How does a small antibody domain hold on to a surface where aromatic rings lie among histidines, lysines and loop backbone? Rings offer nonpolar packing, while polar groups need hydrogen-bond partners if they are to give up their water. That is the problem posed by this site on a YdhG-like domain-containing protein from Bacillota. Every structure and every effect on binding described here is a computational prediction, not a measurement.

The target sequence is: MEGNKQVFRSIDEYILQFSPAVQEKLNGLRKLIKESAPDAEEKISWQMPTFVFHGNLVHFAAHKKHIGFYPGASGIDAFKDKLSQYKGSKGAVQFPLDEPLPDELIKEIVRFRVAENKTEAEKKLKKKK

The starting binder, a 120-residue nanobody, is: DVQLVESGGGLVQPGGSLRLSCAASGDNPFIVFRGWYRQAPGKQRELVATIINEVLTLYADSVKGRFTISRDNAKNTVYLQMNSLRPEDTAVYYCNAAALGADLDPSEYWGQGTLVTVSS

Predicted complex (target, then binder):
């Protein structure tokens, strides 16, 4: 059974649901990702802001006291030492709303994911006739 | 891996109330949203209510003020309290959940549906 499961049509619509202070943080994170992945497309996936570059690149979302950043297991694992100060899980990290975003770390993670997705896309082209 | 089981549907008179439950079972701790959709005969499935990342609760305009979505984390259950029911609320109600895996592999789950009939 197919249907439109997206509540928001854009990242802009998603961000507007929050207070001005949270909007500022979300827009800041969005800008960091866009700068690090200029060829990525924005969309809403799983009711969350999503960047796409040869597949899903990263997601992010506001929670009550933090922003969840979802670069996936490879992104978390590759930067686990630098991420050790933050709460997280295998595929996600939490950035507290009452602290500055770690701008350079976020850029590093996104660039890593861009390179990873590009490599995976090249592998798929080699297997396809 | 996640199974969703709805309950609480039935026949009710206009103006009545029902509470739908959606219990989740199985092995997926990464649910990012849970919600309710409905499908009336001959119509497209439509969103009724959703809880997104535990912070956003959204409702279709047609049910605002009458329906309330809520959750019990200890029971891994989401509820839809439906008050002031109208004949146009007659539909099969589906609970829905989505998870984002550690490798960003998305999973979406649907219950089998529970029928709500609002009729005199």

Numbering runs sequentially along each chain and follows no antibody scheme. At the start, the binder's CDR1 loop lies against target W46, Q47, M48 and S89, and CDR2 reaches from target F8 to H63. CDR3 covers target W46, H59 and the stretch from Y70 to A73. Each variant is made from, and compared with, the best design so far, called the reference.

How is the thermodynamic favourability of binding affected by L100->T + D103->M? It is predicted to go down sharply. In the reference, CDR3 residue L100 rests on target H59 and Y70, while binder D103 only grazes target A73. The variant cannot be placed on the target with confidence. Threonine is shorter and more polar than leucine, so lost packing at 100 is a plausible cause, although the methionine may share the blame. Neither replacement is kept.

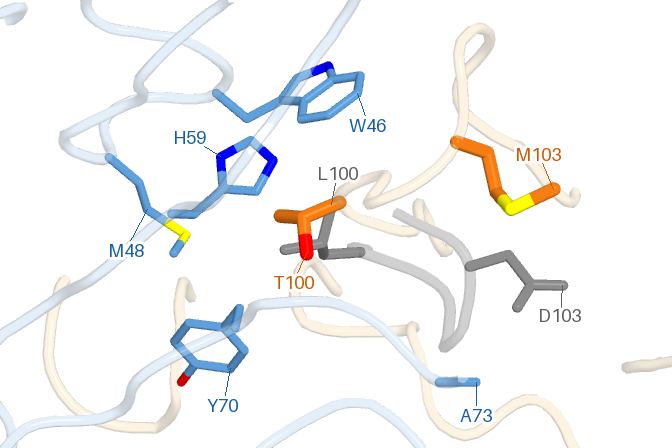
L100->T + D103->M near target H59, Y70 and A73, with old side chains in gray, new ones in orange and target residues in blue. Throughout, dashed lines are the polar contacts of just the one model drawn; the description keeps to bonds found in a majority of the models.

Is L56->T expected to be affinity-enhancing or affinity-reducing? It is expected to be reducing. L56, in CDR2, nestles among target F8, Y14, Q17 and F18, a largely aromatic patch. With threonine there, the model settles on no reliable pose. A short side chain carrying a hydroxyl probably covers these rings poorly, and the leucine stays.

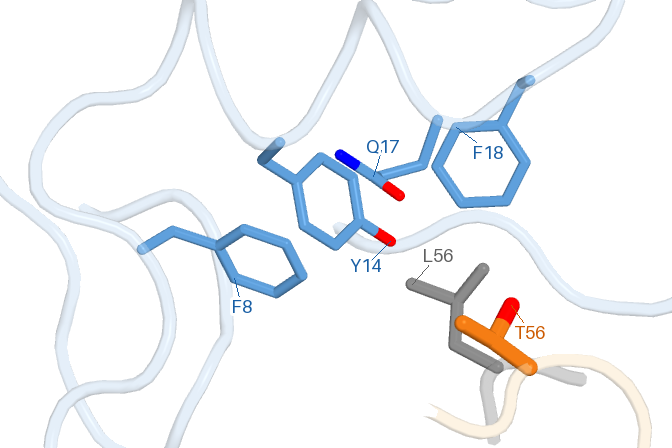
L56->T, laid onto the reference pose, among target F8, Y14, Q17 and F18.

Would the binder bind better or worse after F33->R + S107->T? Neither; predicted binding is similar. CDR1 residue F33 lies against target W46 and Q47, and arginine keeps the tryptophan contact while hydrogen bonding to the glutamine. Position 107, in CDR3, makes no lasting contact either way. Elsewhere, binder L104 gains a backbone hydrogen bond to target N56, and binder A102 leaves target K90. These exchanges seem to cancel, and the reference is unchanged.

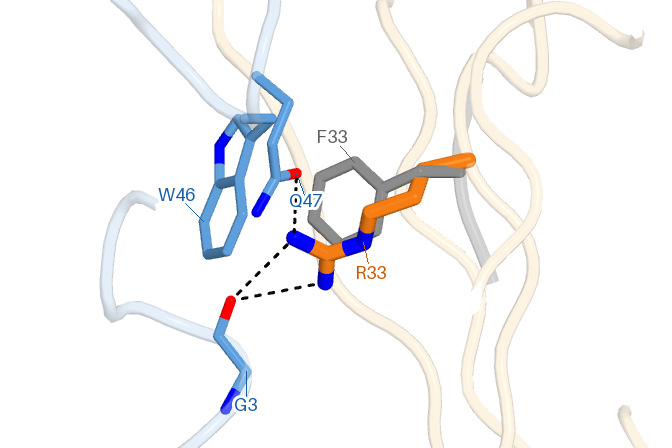
F33->R beside target G3, W46 and Q47.

Is E54->D + L58->I harmful or helpful to the complex with the target? Helpful, according to the prediction. Both are conservative CDR2 replacements. Position 54 has no stable target contact before or after, and isoleucine at 58 touches target V7 where leucine touches both V7 and F8. The contacts do not explain the gain, and neither replacement can be credited alone. Both pass into the new reference.

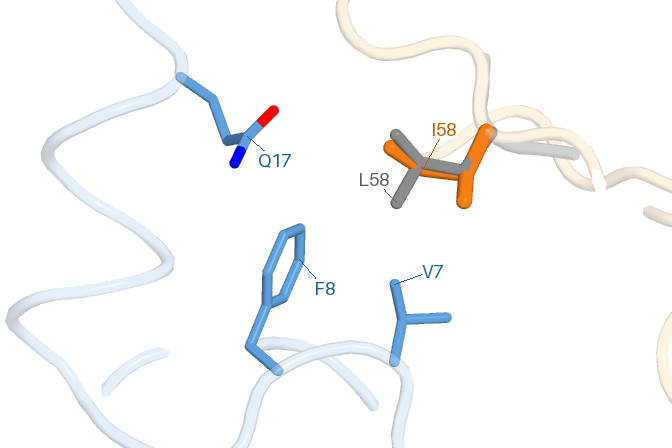
L58->I beside target V7, F8 and Q17.

Is N96->D + L100->Y deleterious to binding of the target? Yes, it is predicted to be severely so. In this reference, binder L100 fits against target M48, H59 and Y70, while N96, also in CDR3, has no regular target partner. The variant yields no trustworthy complex. Tyrosine may be too bulky for the leucine's place, or the new charge at 96 may unsettle the loop. The pair is discarded.

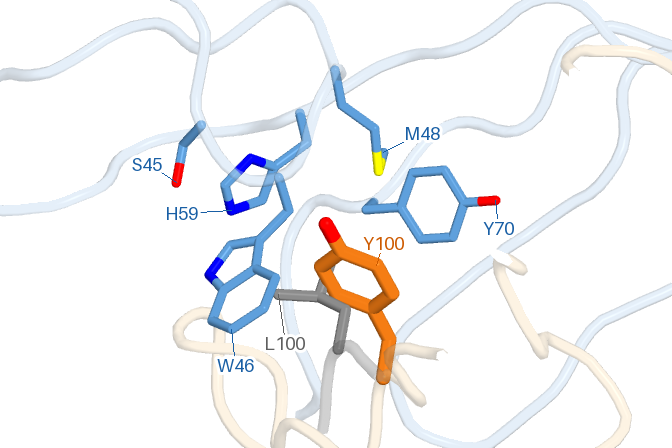
L100->Y among target W46, M48, H59 and Y70.

What does L104->S do to the thermodynamic favourability of binding? The computed favourability falls steeply. CDR3 residue L104 spreads over target N56, H59, Y70, P71 and G72, and without it no dependable pose emerges. Serine offers little nonpolar surface to cover those rings and the adjoining backbone. Because this replacement comes alone, it points to L104 as an anchor, and the reference retains it.

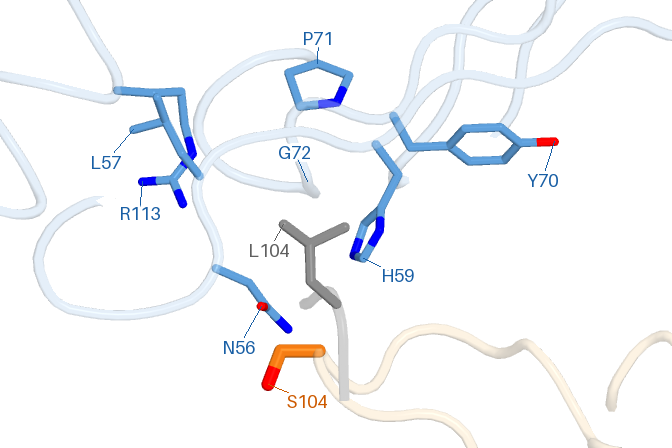
L104->S, laid onto the reference pose, near target N56, H59, Y70, P71 and G72.

Should L100->R be expected to enhance affinity or reduce it? The expectation is a large reduction. The leucine's packing against target M48, H59 and Y70 gives way to an uncertain pose. Arginine is long and charged, and it is probably costly to bury where none of those neighbours offers an opposite charge. L100 stays, and the poor variants containing threonine, tyrosine or arginine there all fit a need for a medium-sized nonpolar side chain.

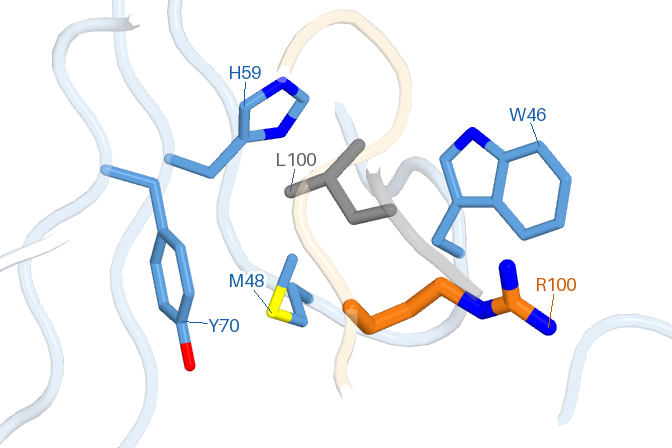
L100->R among target W46, M48, H59 and Y70.

Would binding be better or worse after L56->Y + L104->D? Much worse, the model suggests. Binder L56 normally meets the aromatic patch around target F8 and F18, and binder L104 the surface around target Y70, but this variant finds no convincing position. A carboxylate at 104 is a likely problem, given the result with serine. The separate effect of tyrosine at 56 is unknown, and both leucines remain.

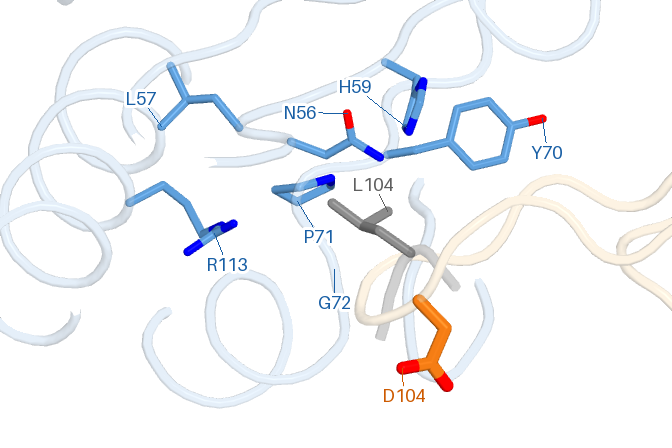
L104->D, laid onto the reference pose, near target N56, H59, Y70 and P71.

Does N53->T harm or help the complex? It is predicted to help. CDR2 residue N53 leans on target H63; threonine does too, and adds a hydrogen bond to the backbone of target A62. Its binder neighbour D54 now settles against target H63 and K64 and hydrogen bonds to the K64 backbone. The compact, branched threonine may seat the loop so that both residues can reach the target's main chain. This variant becomes the reference.

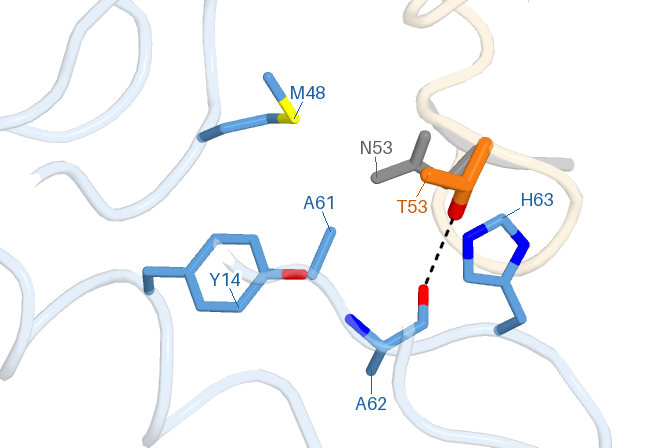
N53->T beside target A61, A62 and H63.

Is V55->R deleterious to binding? Yes, strongly, in the prediction. CDR2 residue V55 touches target F18, H63 and K64. Arginine keeps F18 and H63, trades K64 for A62, and hydrogen bonds to the H63 backbone. Farther away, binder F33 loses target W46 and Q47, while binder R34 comes against W46. The larger side chain may shift the whole binder, at a cost that a new hydrogen bond does not repay. Valine is retained.

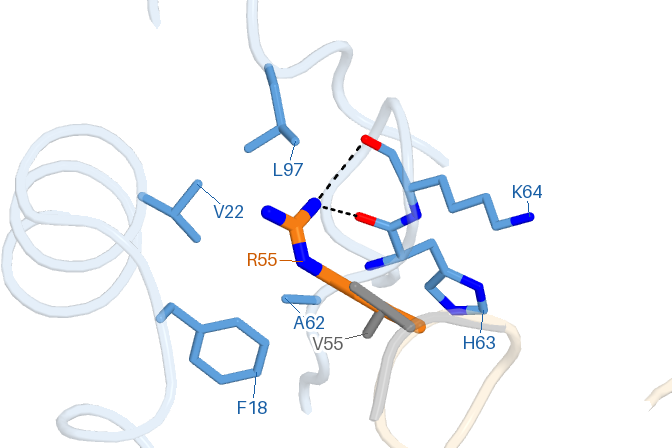
V55->R among target F18, A62, H63 and K64.

How does the thermodynamic favourability of binding respond to P106->F? It is computed to go up. CDR3 residue P106 touches target W46, whereas phenylalanine also reaches target S45 and H59. The ring may supply useful packing, or removing proline may free the backbone to adopt a better shape, and this comparison cannot separate the two. F106 is carried into the reference.

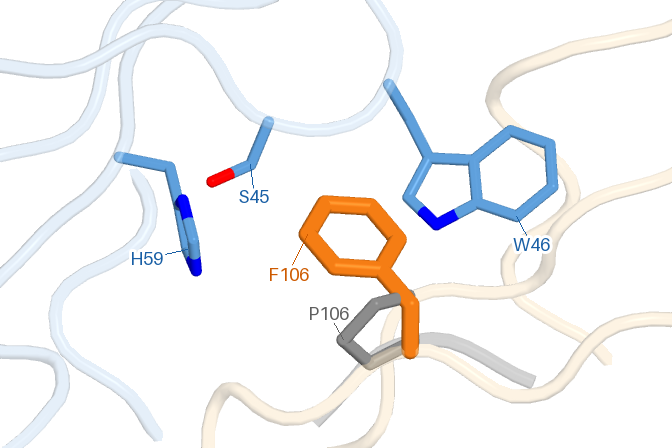
P106->F beside target S45, W46 and H59.

Is A98->V likely to be affinity-enhancing or affinity-reducing? It is expected to be neither. Alanine and valine at this CDR3 position both lie against target W46. Binder F30 picks up contacts with target M48 and H63, but no clear benefit follows. Position 98 appears to accept either small nonpolar residue, and the reference keeps alanine.

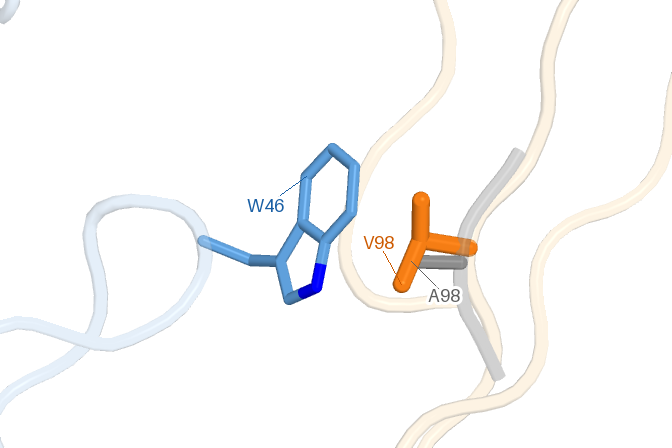
A98->V beside target W46.

Would the binder bind better or worse after F106->L + E108->I? Worse, as modelled. Leucine at 106 keeps target S45 but loses W46 and H59. E108, also in CDR3, touches target M1 and W46 and hydrogen bonds to the backbone of target G3; isoleucine, whose side chain cannot form that bond, keeps only W46. Binder A98 loses W46 as well, although binder F30 gains target H63 and binder L100 gains target M48. A looser hold on the tryptophan and the target's N-terminus could explain the decline, but either replacement may be responsible. Neither is adopted.

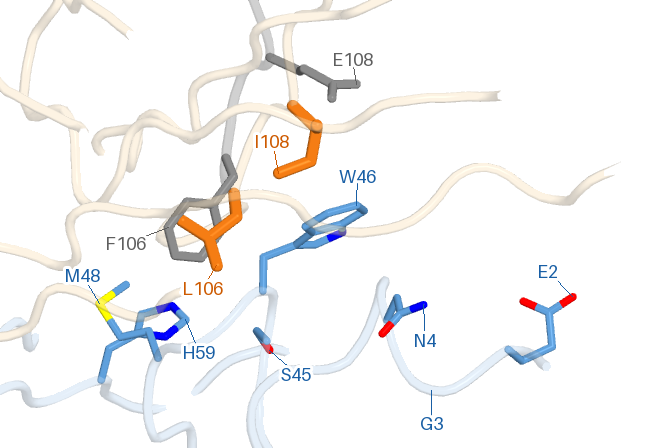
F106->L + E108->I near target G3, S45, W46 and H59.

Is F106->A harmful or helpful to the complex? Neither; the prediction is roughly neutral. Alanine touches target W46 and gives up S45 and H59, while binder F30 gains target H63. If so small a residue does about as well as phenylalanine, the earlier gain at 106 may owe more to removing proline than to adding a ring. With no clear improvement, the reference keeps F106.

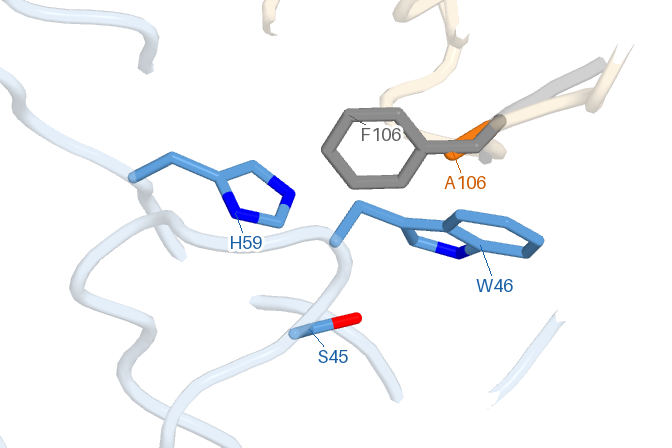
F106->A beside target S45, W46 and H59.

Is T53->I + F106->R deleterious to binding of the target? Yes, the predicted loss is large, and no credible pose remains. Isoleucine resembles threonine in shape but lacks a hydroxyl, so it would presumably forfeit the hydrogen bond to target A62. Arginine brings a charge to where binder F106 meets target S45, W46 and H59. Either or both could do the damage, and both are rejected.

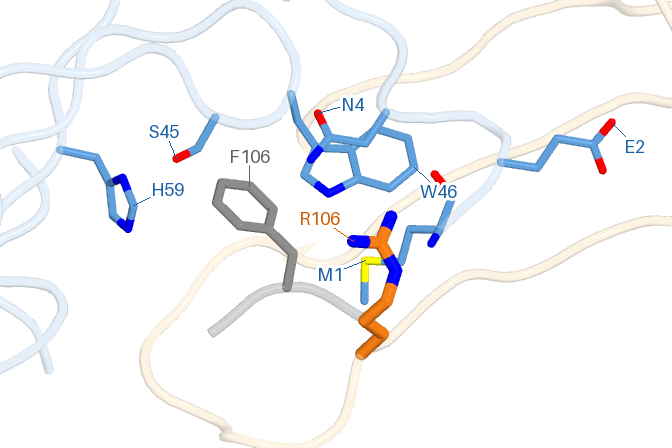
F106->R, laid onto the reference pose, near target S45, W46 and H59.

How is the thermodynamic favourability of binding affected by P29->D + E108->Q? It is essentially unaffected in the calculation. CDR1 position 29 has no persistent target contact with either side chain. Glutamine at 108 loses target M1 but preserves the packing against target W46 and the hydrogen bond to the G3 backbone. This suggests that hydrogen bonding matters more than negative charge at 108. The reference stands.

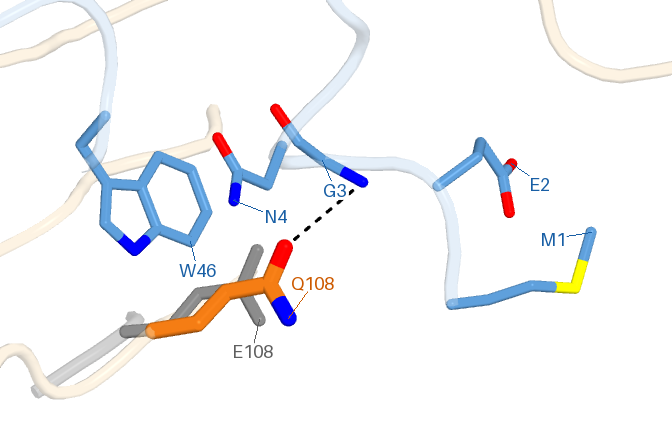
E108->Q near target M1, G3 and W46.

The best design overall carries N53->T + E54->D + L58->I + P106->F. It is predicted to bind far better than the starting nanobody, and its interface is modelled with confidence.

Its sequence is: DVQLVESGGGLVQPGGSLRLSCAASGDNPFIVFRGWYRQAPGKQRELVATIITDVLTIYADSVKGRFTISRDNAKNTVYLQMNSLRPEDTAVYYCNAAALGADLDFSEYWGQGTLVTVSS

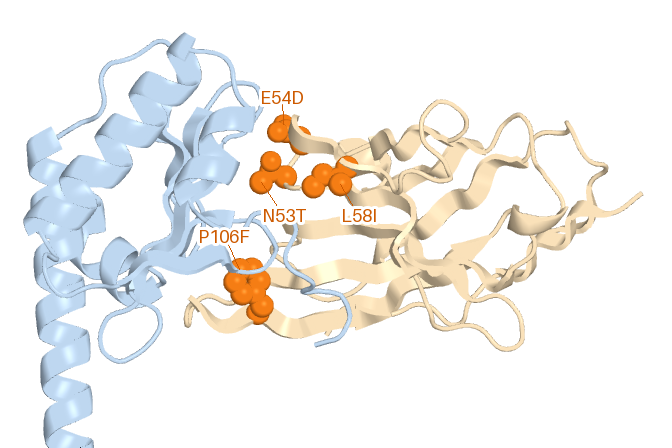
The whole final complex, with the target in pale blue, the binder in pale orange and the side chains that differ from the start as orange spheres.

The predictions favour a binder built around leucine anchors: L100 and L104 on the target's H59 and Y70 surface, and L56 among target F8, Y14 and F18. Variants with polar or charged residues at these positions all fare worse. Along target A62 to K64, the preference is for compact CDR2 side chains, with T53 and D54 hydrogen bonding to the backbone and valine, rather than a long charged arginine, at 55. Binder I58, which arrives together with D54, lies against target V7 and F8 in the final model.

Around target W46 the predictions allow more freedom. Binder position 33 appears to take phenylalanine or arginine, 98 takes alanine or valine, and 106 favours phenylalanine or alanine over proline. At 108, a side chain that can hydrogen bond to target G3, such as glutamate or glutamine, looks the safer choice. Above all, the predictions favour keeping the leucine anchors intact and giving the target's backbone polar partners, while avoiding bulk or charge that disturbs the packing.